# Reshaping a minibinder against 5-formyltetrahydrofolate cyclo-ligase

A lone phenylalanine on a beta strand stands out in an alanine-rich patch of 5-formyltetrahydrofolate cyclo-ligase from Eubacteriales. A 64-residue minibinder addresses this patch with two helices. All structures and effects on binding here are computed, from a model's assessment of the predicted interface, and none is measured.

Target sequence: MDSAKAALRRVMKARIAALDAAYDKAAGEGIVRRLTAHPAWAAADSVFCYVGRRGEIDTRPLLRAALEEGKTLAVPLCMGPGMMQARAVRSLEELAPAGPYGIPEPPAGAPEVPPQRLALCVLPCLAAAPDGTRLGYGGGYYDRFLPLACNAVKIALCRAVLLEPVLPRECHDVRADFVLTEGALYACKGGG

Starting binder: MSPLERAIAAVSQMIKEGHYKLTRHNNGDDTPEDAGNYLSAEQIIALGEKRRRLHEELEREAAQ

The binder's first helix runs from target Asn151 past Phe178 to Leu185 and Ala187. Its second helix lies against target Pro39 and Ala42 and reaches Arg117. Each mutant makes two replacements in the running best, initially the starting binder.

## Mutant 1

The replacements are His19 to Tyr and Tyr20 to Gln, in the first helix. The histidine rests on target Pro39, Ala40 and Phe178, and the original tyrosine on target Ala187 and Lys189. With both in place, the target is predicted to be engaged better than by the starting binder, and this becomes the running best.

Tyr19 hydrogen-bonds to target His38 and lies against Pro39, Phe178 and Leu185, while Gln20 meets target Phe178 and Ala187. Closer packing around the phenylalanine may help, though either replacement could be responsible.

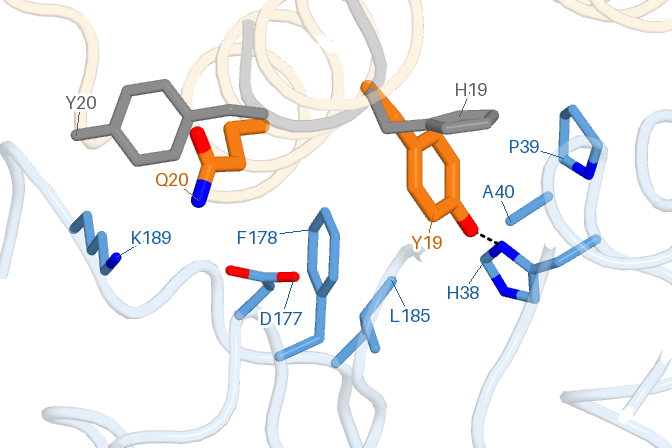
His19 to Tyr and Tyr20 to Gln, old side chains gray and new ones orange, with target residues including His38, Pro39 and Phe178 in blue. Dashes in these pictures mark polar contacts in a single prediction; the description keeps to bonds found in a majority of the models.

## Mutant 2

Ile45 to Val and Arg51 to Ile alter the second helix. Ile45 touches target Ala42, while Arg51 leans on target Ala119 and hydrogen-bonds to the backbone of Asn151. The prediction is a far looser binder than the running best.

No reliable pose emerges, so the new contacts cannot be read. Isoleucine cannot supply arginine's side-chain hydrogen bond, which is a plausible cost.

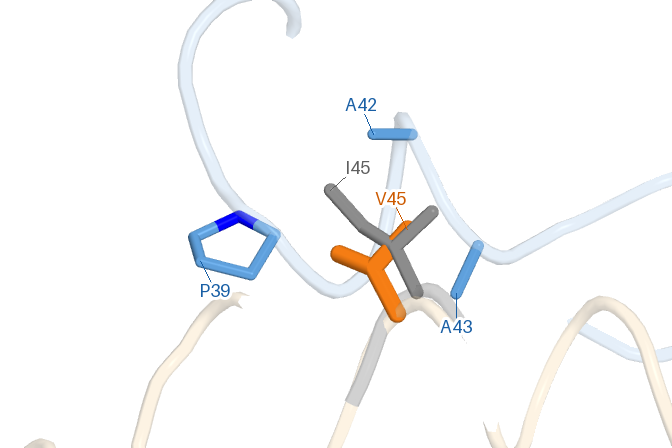
Ile45 to Val beside target Pro39, Ala42 and Ala43.

## Mutant 3

Ile15 to Phe and Arg24 to Asn change residues that only graze the target, the former at Val153 and the latter at Ala187 and Lys189. In the model, this mutant seems to bind far less strongly than the running best.

Phe15 reaches target Ala40, Ala43 and Val153, and Asn24 just brushes target Ala187. The added packing does not explain the decline; the ring may crowd the interface, or the arginine's reach may be missed.

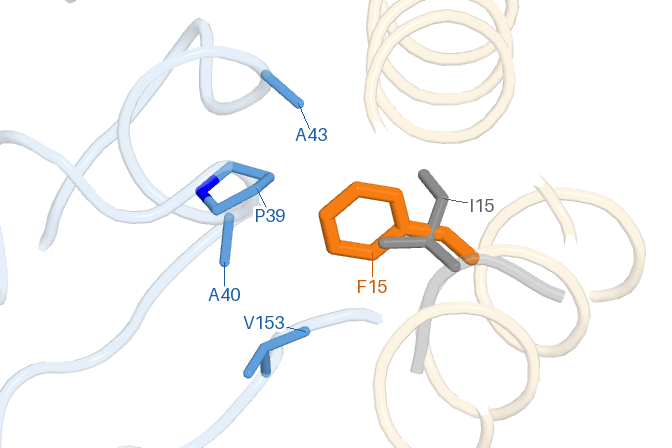
Ile15 to Phe among target Pro39, Ala40, Ala43 and Val153.

## Mutant 4

Ile45 to Val now comes with His55 to Trp. The isoleucine sits on target Ala42 and the histidine on target Arg117. With this pair, modelled engagement is better than with the running best, and both are carried forward.

Val45 makes only light contact, whereas Trp55 spreads across target Gln116 and Arg117. Binder Arg24 also gains a hydrogen bond to the backbone of target Cys188. An indole suits those long side chains, though its contribution is not isolated. Valine's acceptance here points to Arg51 to Ile as the likelier trouble in mutant 2.

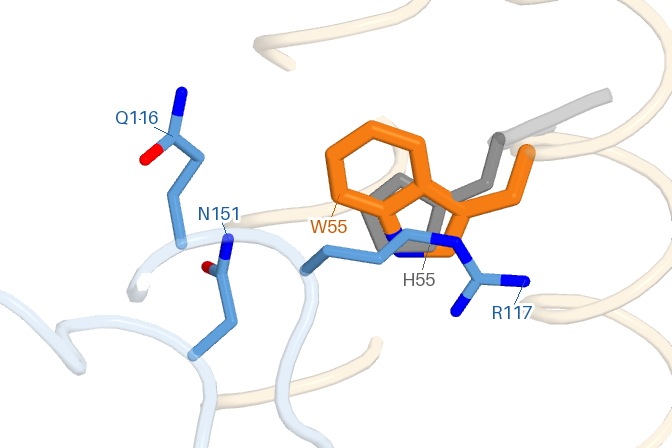
His55 to Trp with target Gln116, Arg117 and Asn151.

## Mutant 5

Lys21 to Arg changes a residue with no lasting target contact, and Trp55 to His removes the indole from target Gln116 and Arg117. The computed verdict is a looser binder than the running best.

Arg21 also finds no steady partner, and His55 retains only target Arg117. Binder Gln20 and Arg24 lose hydrogen bonds to the target backbone. The smaller ring is the likelier cause in this setting.

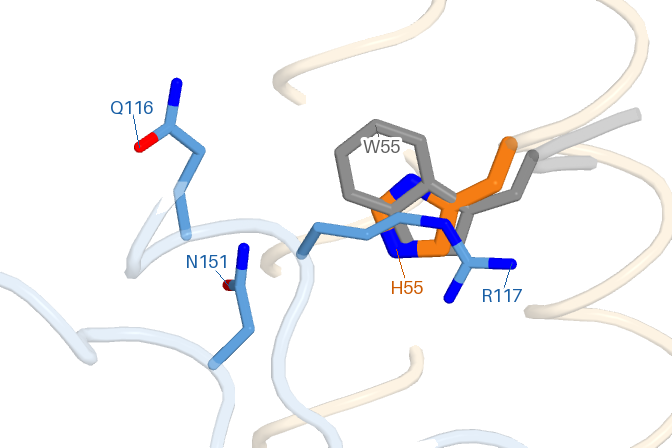
Trp55 to His near target Gln116 and Arg117.

## Mutant 6

Gln20 to Tyr accompanies Trp55 to Phe. The glutamine now hydrogen-bonds to the backbone of target Asp177 and Cys188 and lies on Phe178 and Ala187; the tryptophan covers target Gln116 and Arg117. With these replacements, predicted engagement is worse than with the running best.

Phe55 keeps both neighbours, but Tyr20 keeps only target Ala187. That suggests the glutamine amide, a natural partner for exposed backbone, is the greater loss.

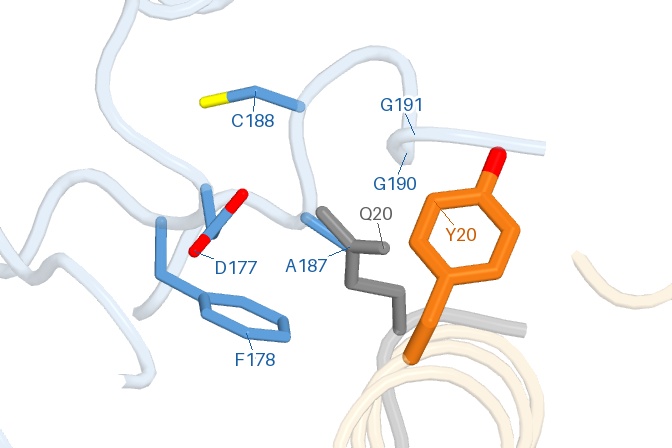
Gln20 to Tyr with target Asp177, Phe178, Ala187 and Cys188.

## Mutant 7

Ser12 to Gln and Gln13 to Thr are adjacent in the first helix. Ser12 nestles against target Asn151 and hydrogen-bonds to its backbone, while Gln13 has no regular partner. The mutant appears, by prediction, to bind much less strongly than the running best.

Gln12 reproduces the serine's contacts and Thr13 stays free, so the local contacts explain little. Binder Arg24 and Arg51 lose their bonds to the target backbone, perhaps because a longer residue at position 12 shifts the binder.

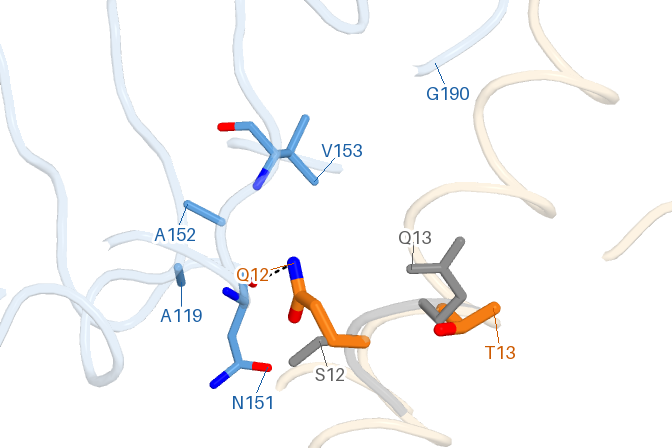
Ser12 to Gln and Gln13 to Thr with target Asn151, Ala152 and Val153.

## Mutant 8

Gln20 to Arg replaces the amide bonded to target Asp177 and Cys188, and Trp55 to His shrinks the ring over target Gln116 and Arg117. The binder is expected to be looser than the running best.

Arg20 forms a salt bridge with target Asp177 and keeps the Cys188 backbone bond. However, His55 gives up target Gln116, and binder Arg24 loses its own backbone bond. The new charge pair apparently fails to offset the other changes.

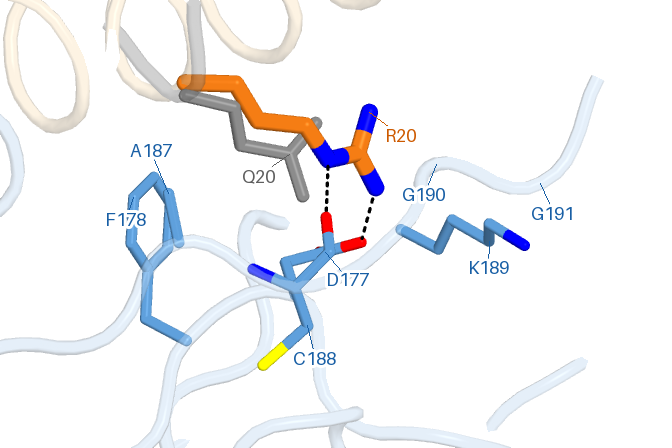
Gln20 to Arg near target Asp177, Phe178, Cys188 and Gly190.

## Mutant 9

Thr23 to Met lengthens a residue seated on target Leu185 and Ala187, while Trp55 to Tyr changes the ring on target Gln116 and Arg117. With both present, the target is predicted to be engaged far worse than by the running best.

Met23 keeps the same neighbours, and Tyr55 rests on target Arg117 and hydrogen-bonds to the Gln116 backbone. Binder Arg24, Asn27 and Arg51 all lose bonds to the target backbone. Methionine may lift the helix away, although tyrosine could share the blame.

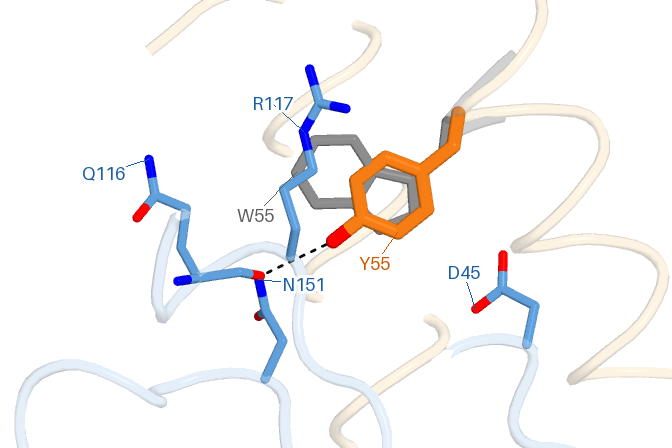
Trp55 to Tyr with target Asp45, Gln116 and Arg117.

## Mutant 10

Ile8 to Val trims a residue that skims target Asn151. Glu59 to Arg reverses the charge in a salt bridge with target Arg117. The calculation gives a much looser binder than the running best.

Val8 still skims the same residue, but Arg59 has no stable contact, and several hydrogen bonds from the first helix rearrange. Placing a positive charge where an acid paired with the target's arginine is the most likely cause.

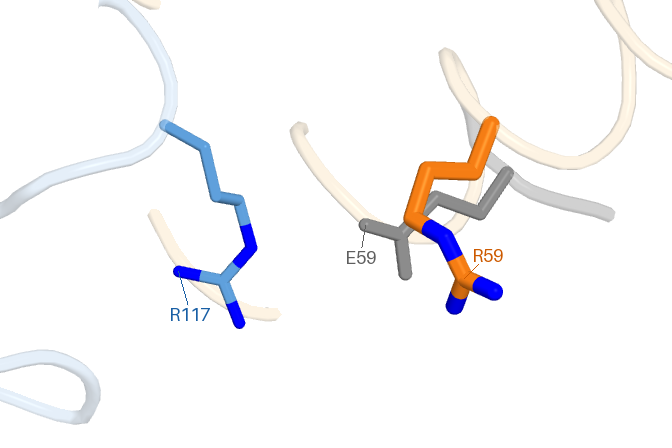
Glu59 to Arg with target Arg117.

## Mutant 11

The replacements are Thr23 to Glu and Arg24 to Trp. The threonine lies on target Leu185 and Ala187, and the arginine bonds to the backbone of target Cys188. Modelled binding seems far weaker than that of the running best.

Trp24 meets target Ala187 and Lys189 and bonds to the Ala187 backbone. Glu23 keeps threonine's neighbours, but binder Asn27 loses its bond to target Leu185. A carboxylate against this nonpolar surface may be costly to strip of water.

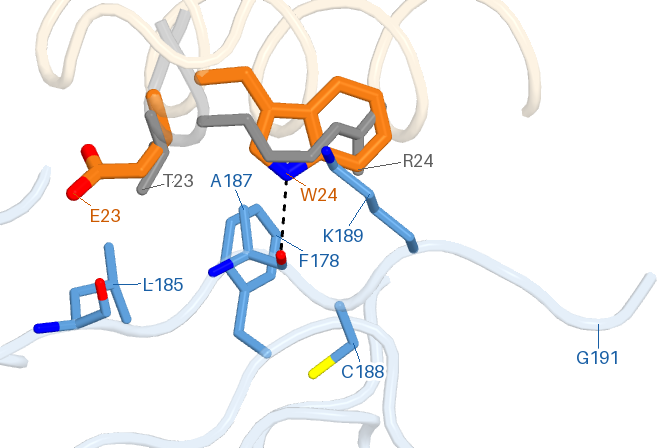
Thr23 to Glu and Arg24 to Trp with target Leu185, Ala187 and Lys189.

## Mutant 12

Glu17 to Arg changes a residue without a steady partner, and Ile44 to Tyr enlarges one resting on target Pro39. With these in place, computed engagement is worse than with the running best.

Arg17 only brushes target Gly191. Tyr44 stays on target Pro39, but binder Ala41 loses contact with that proline, and binder Gln20 and Arg24 lose backbone bonds. The larger ring may unsettle the fit.

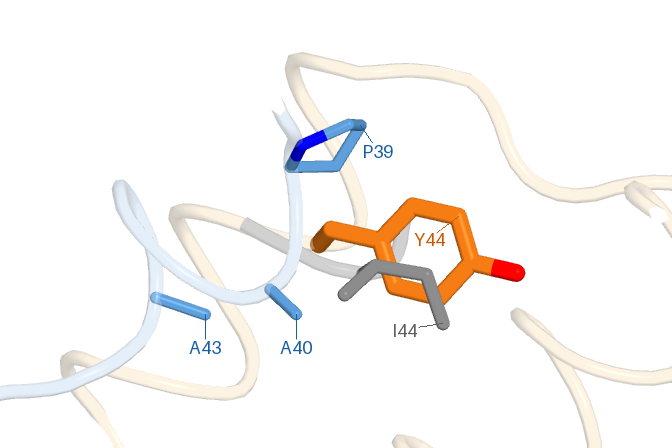
Ile44 to Tyr beside target Pro39, Ala40 and Ala43.

## Mutant 13

Tyr19 to Ala removes a ring lying against target His38, Pro39 and Phe178. Asp29 to Thr changes a loop residue with no sustained contact. It seems from the prediction that this mutant binds more strongly than the running best, and it takes over that role.

Ala19 touches only target Phe178, and Thr29 remains free. Binder Thr23 now hydrogen-bonds to target His38 and reaches Phe178, while binder Arg24 moves its backbone bond from target Cys188 to Ala187. Removing the ring plausibly lets the helix settle closer, though a loop effect cannot be excluded.

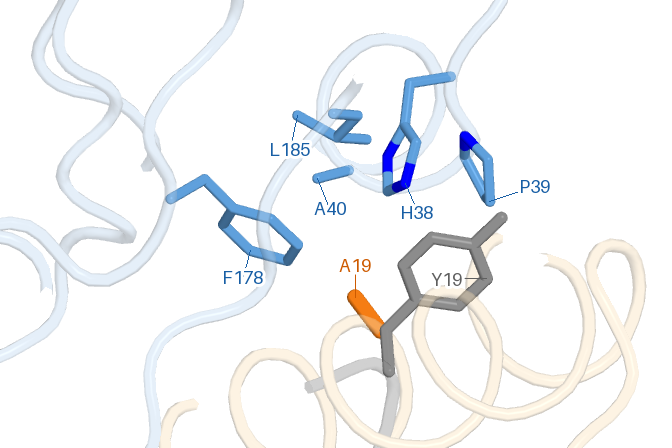
Tyr19 to Ala with target His38, Pro39 and Phe178.

## Mutant 14

Ser12 to Thr adds a methyl group against target Asn151, and Ile15 to Tyr enlarges a residue grazing target Ala43 and Val153. The binder is predicted to be far looser than the running best.

Thr12 stays on target Asn151. Tyr15 contacts target Ala40, Ala43 and Val153 and bonds to the Ala40 backbone, while binder Val45 slips from target Ala42 to Pro39. As in mutant 3, a ring at position 15 adds contacts in a poorer design, possibly by acting as a wedge.

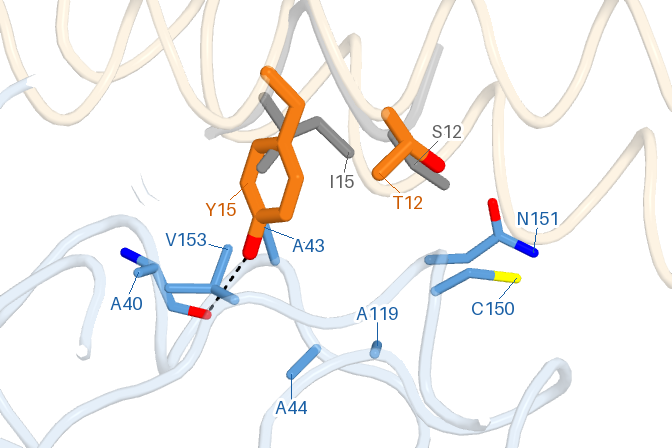
Ser12 to Thr and Ile15 to Tyr with target Ala40, Ala43, Asn151 and Val153.

## Mutant 15

Ala9 to Leu and Ser12 to Leu both face target Asn151, which the alanine brushes and the serine sits against. With the leucines in place, predicted engagement is far worse than with the running best.

Both press on target Asn151, and Leu12 also reaches target Ala152. Binder Arg51 switches its backbone bond from target Asn151 to Arg117. Every enlargement of Ser12 has accompanied a large decline, suggesting limited room, although none comes alone.

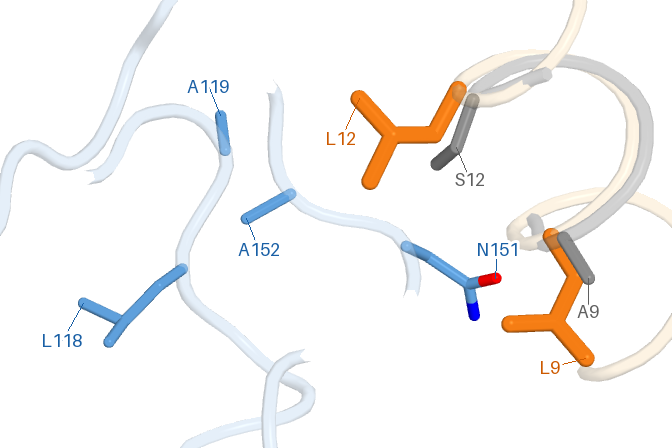
Ala9 to Leu and Ser12 to Leu near target Ala119, Asn151 and Ala152.

## Mutant 16

Lys16 to His replaces the salt-bridge partner of target Asp177. Thr23 to Leu replaces the residue bonded to target His38 and seated on Phe178, Leu185 and Ala187. The expected result is a much looser binder than the running best.

His16 hydrogen-bonds to target Asp177. Leu23 adds contact with target Tyr186 but cannot bond to His38. Together with the methionine and glutamate mutants, this suggests that position 23 needs threonine's small size, and perhaps its hydroxyl.

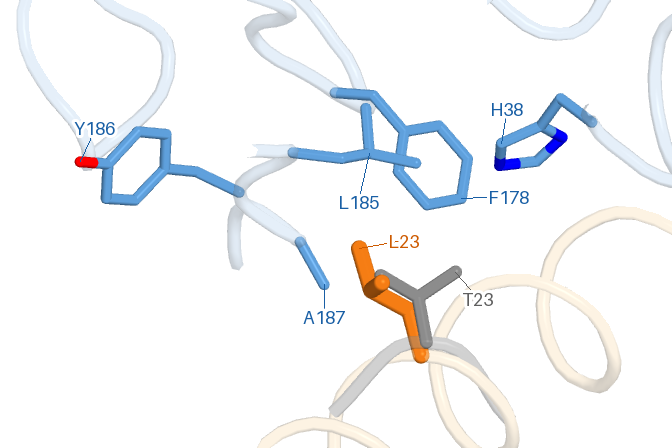
Thr23 to Leu among target His38, Phe178, Leu185, Tyr186 and Ala187.

## Mutant 17

Met14 to Gln changes a residue with no persistent contact, and Trp55 to His again takes the indole off target Gln116 and Arg117. This mutant seems, as modelled, to bind about as strongly as the running best, which is retained.

Gln14 stays free and His55 touches only target Arg117. The contacts do not explain the contrast with mutants 5 and 8; perhaps the reseated first helix makes the indole less important.

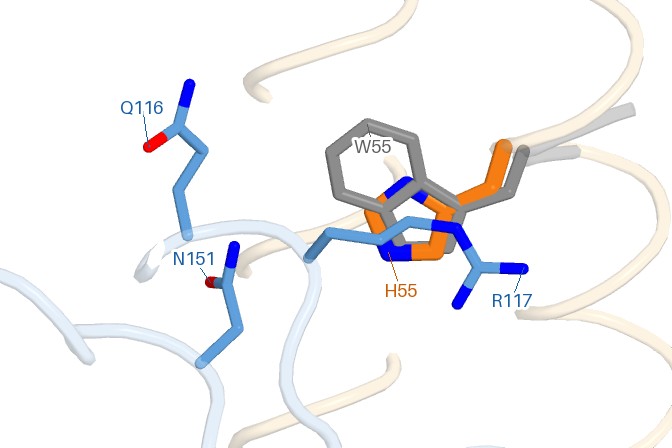
Trp55 to His with target Gln116, Arg117 and Asn151.

## Mutant 18

Lys16 to Leu removes the charge paired with target Asp177, and Arg24 to Asp replaces the side chain bonded to the backbone of target Ala187. With both in place, the target is predicted to be engaged about as well as by the running best, and neither is kept.

Leu16 lies against target Val153 and Asp177, and Asp24 forms a salt bridge with target Lys189. The new interactions may balance those lost, or both positions may simply be tolerant.

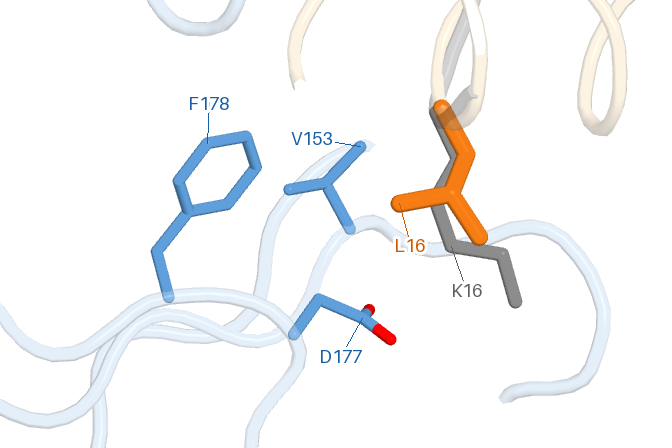
Lys16 to Leu with target Val153, Asp177 and Phe178.

## What this target wants from a binder

The best design overall is mutant 13, predicted to bind far better than the start and with a confidently modelled interface. Its net replacements are His19 to Ala, Tyr20 to Gln, Asp29 to Thr, Ile45 to Val and His55 to Trp.

Final binder: MSPLERAIAAVSQMIKEGAQKLTRHNNGTDTPEDAGNYLSAEQIVALGEKRRRLWEELEREAAQ

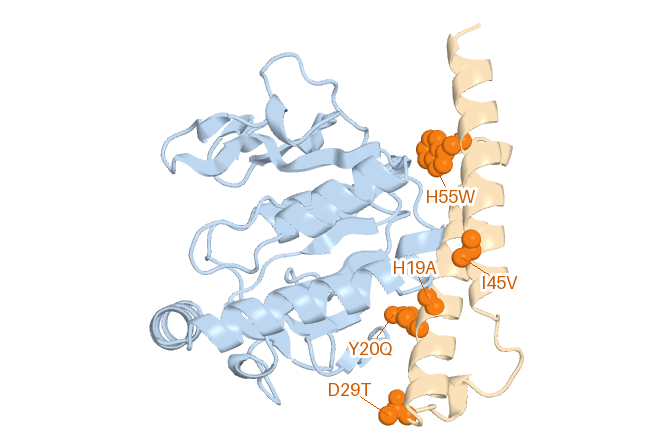
The final complex, with the target pale blue, the binder pale orange and side chains that differ from the start as orange spheres.

On the first helix, the predictions favor compact side chains around target Phe178: alanine at binder position 19, and threonine at 23 to bond with target His38. Binder Gln20 and Asn27 supply amides for the target's exposed backbone. Binder positions 16 and 24 accept other chemistry, at least as a leucine and aspartate pair.

On the second helix, they favor Arg51 reaching the backbone of target Asn151, Glu59 pairing with target Arg117, and aliphatic residues at 44 and 45 against target Pro39 and Ala42. Tryptophan is the most dependable choice at binder position 55, although histidine appears comparable in the final setting.

Because replacements come in pairs, the warnings are inferences. The predictions argue against enlarging binder positions 12 or 23, placing aromatic rings at 15, 20 or 44, making 51 hydrophobic, or reversing the charge at 59. On this surface they tend to favor a close fit with well-placed polar groups over extra bulk.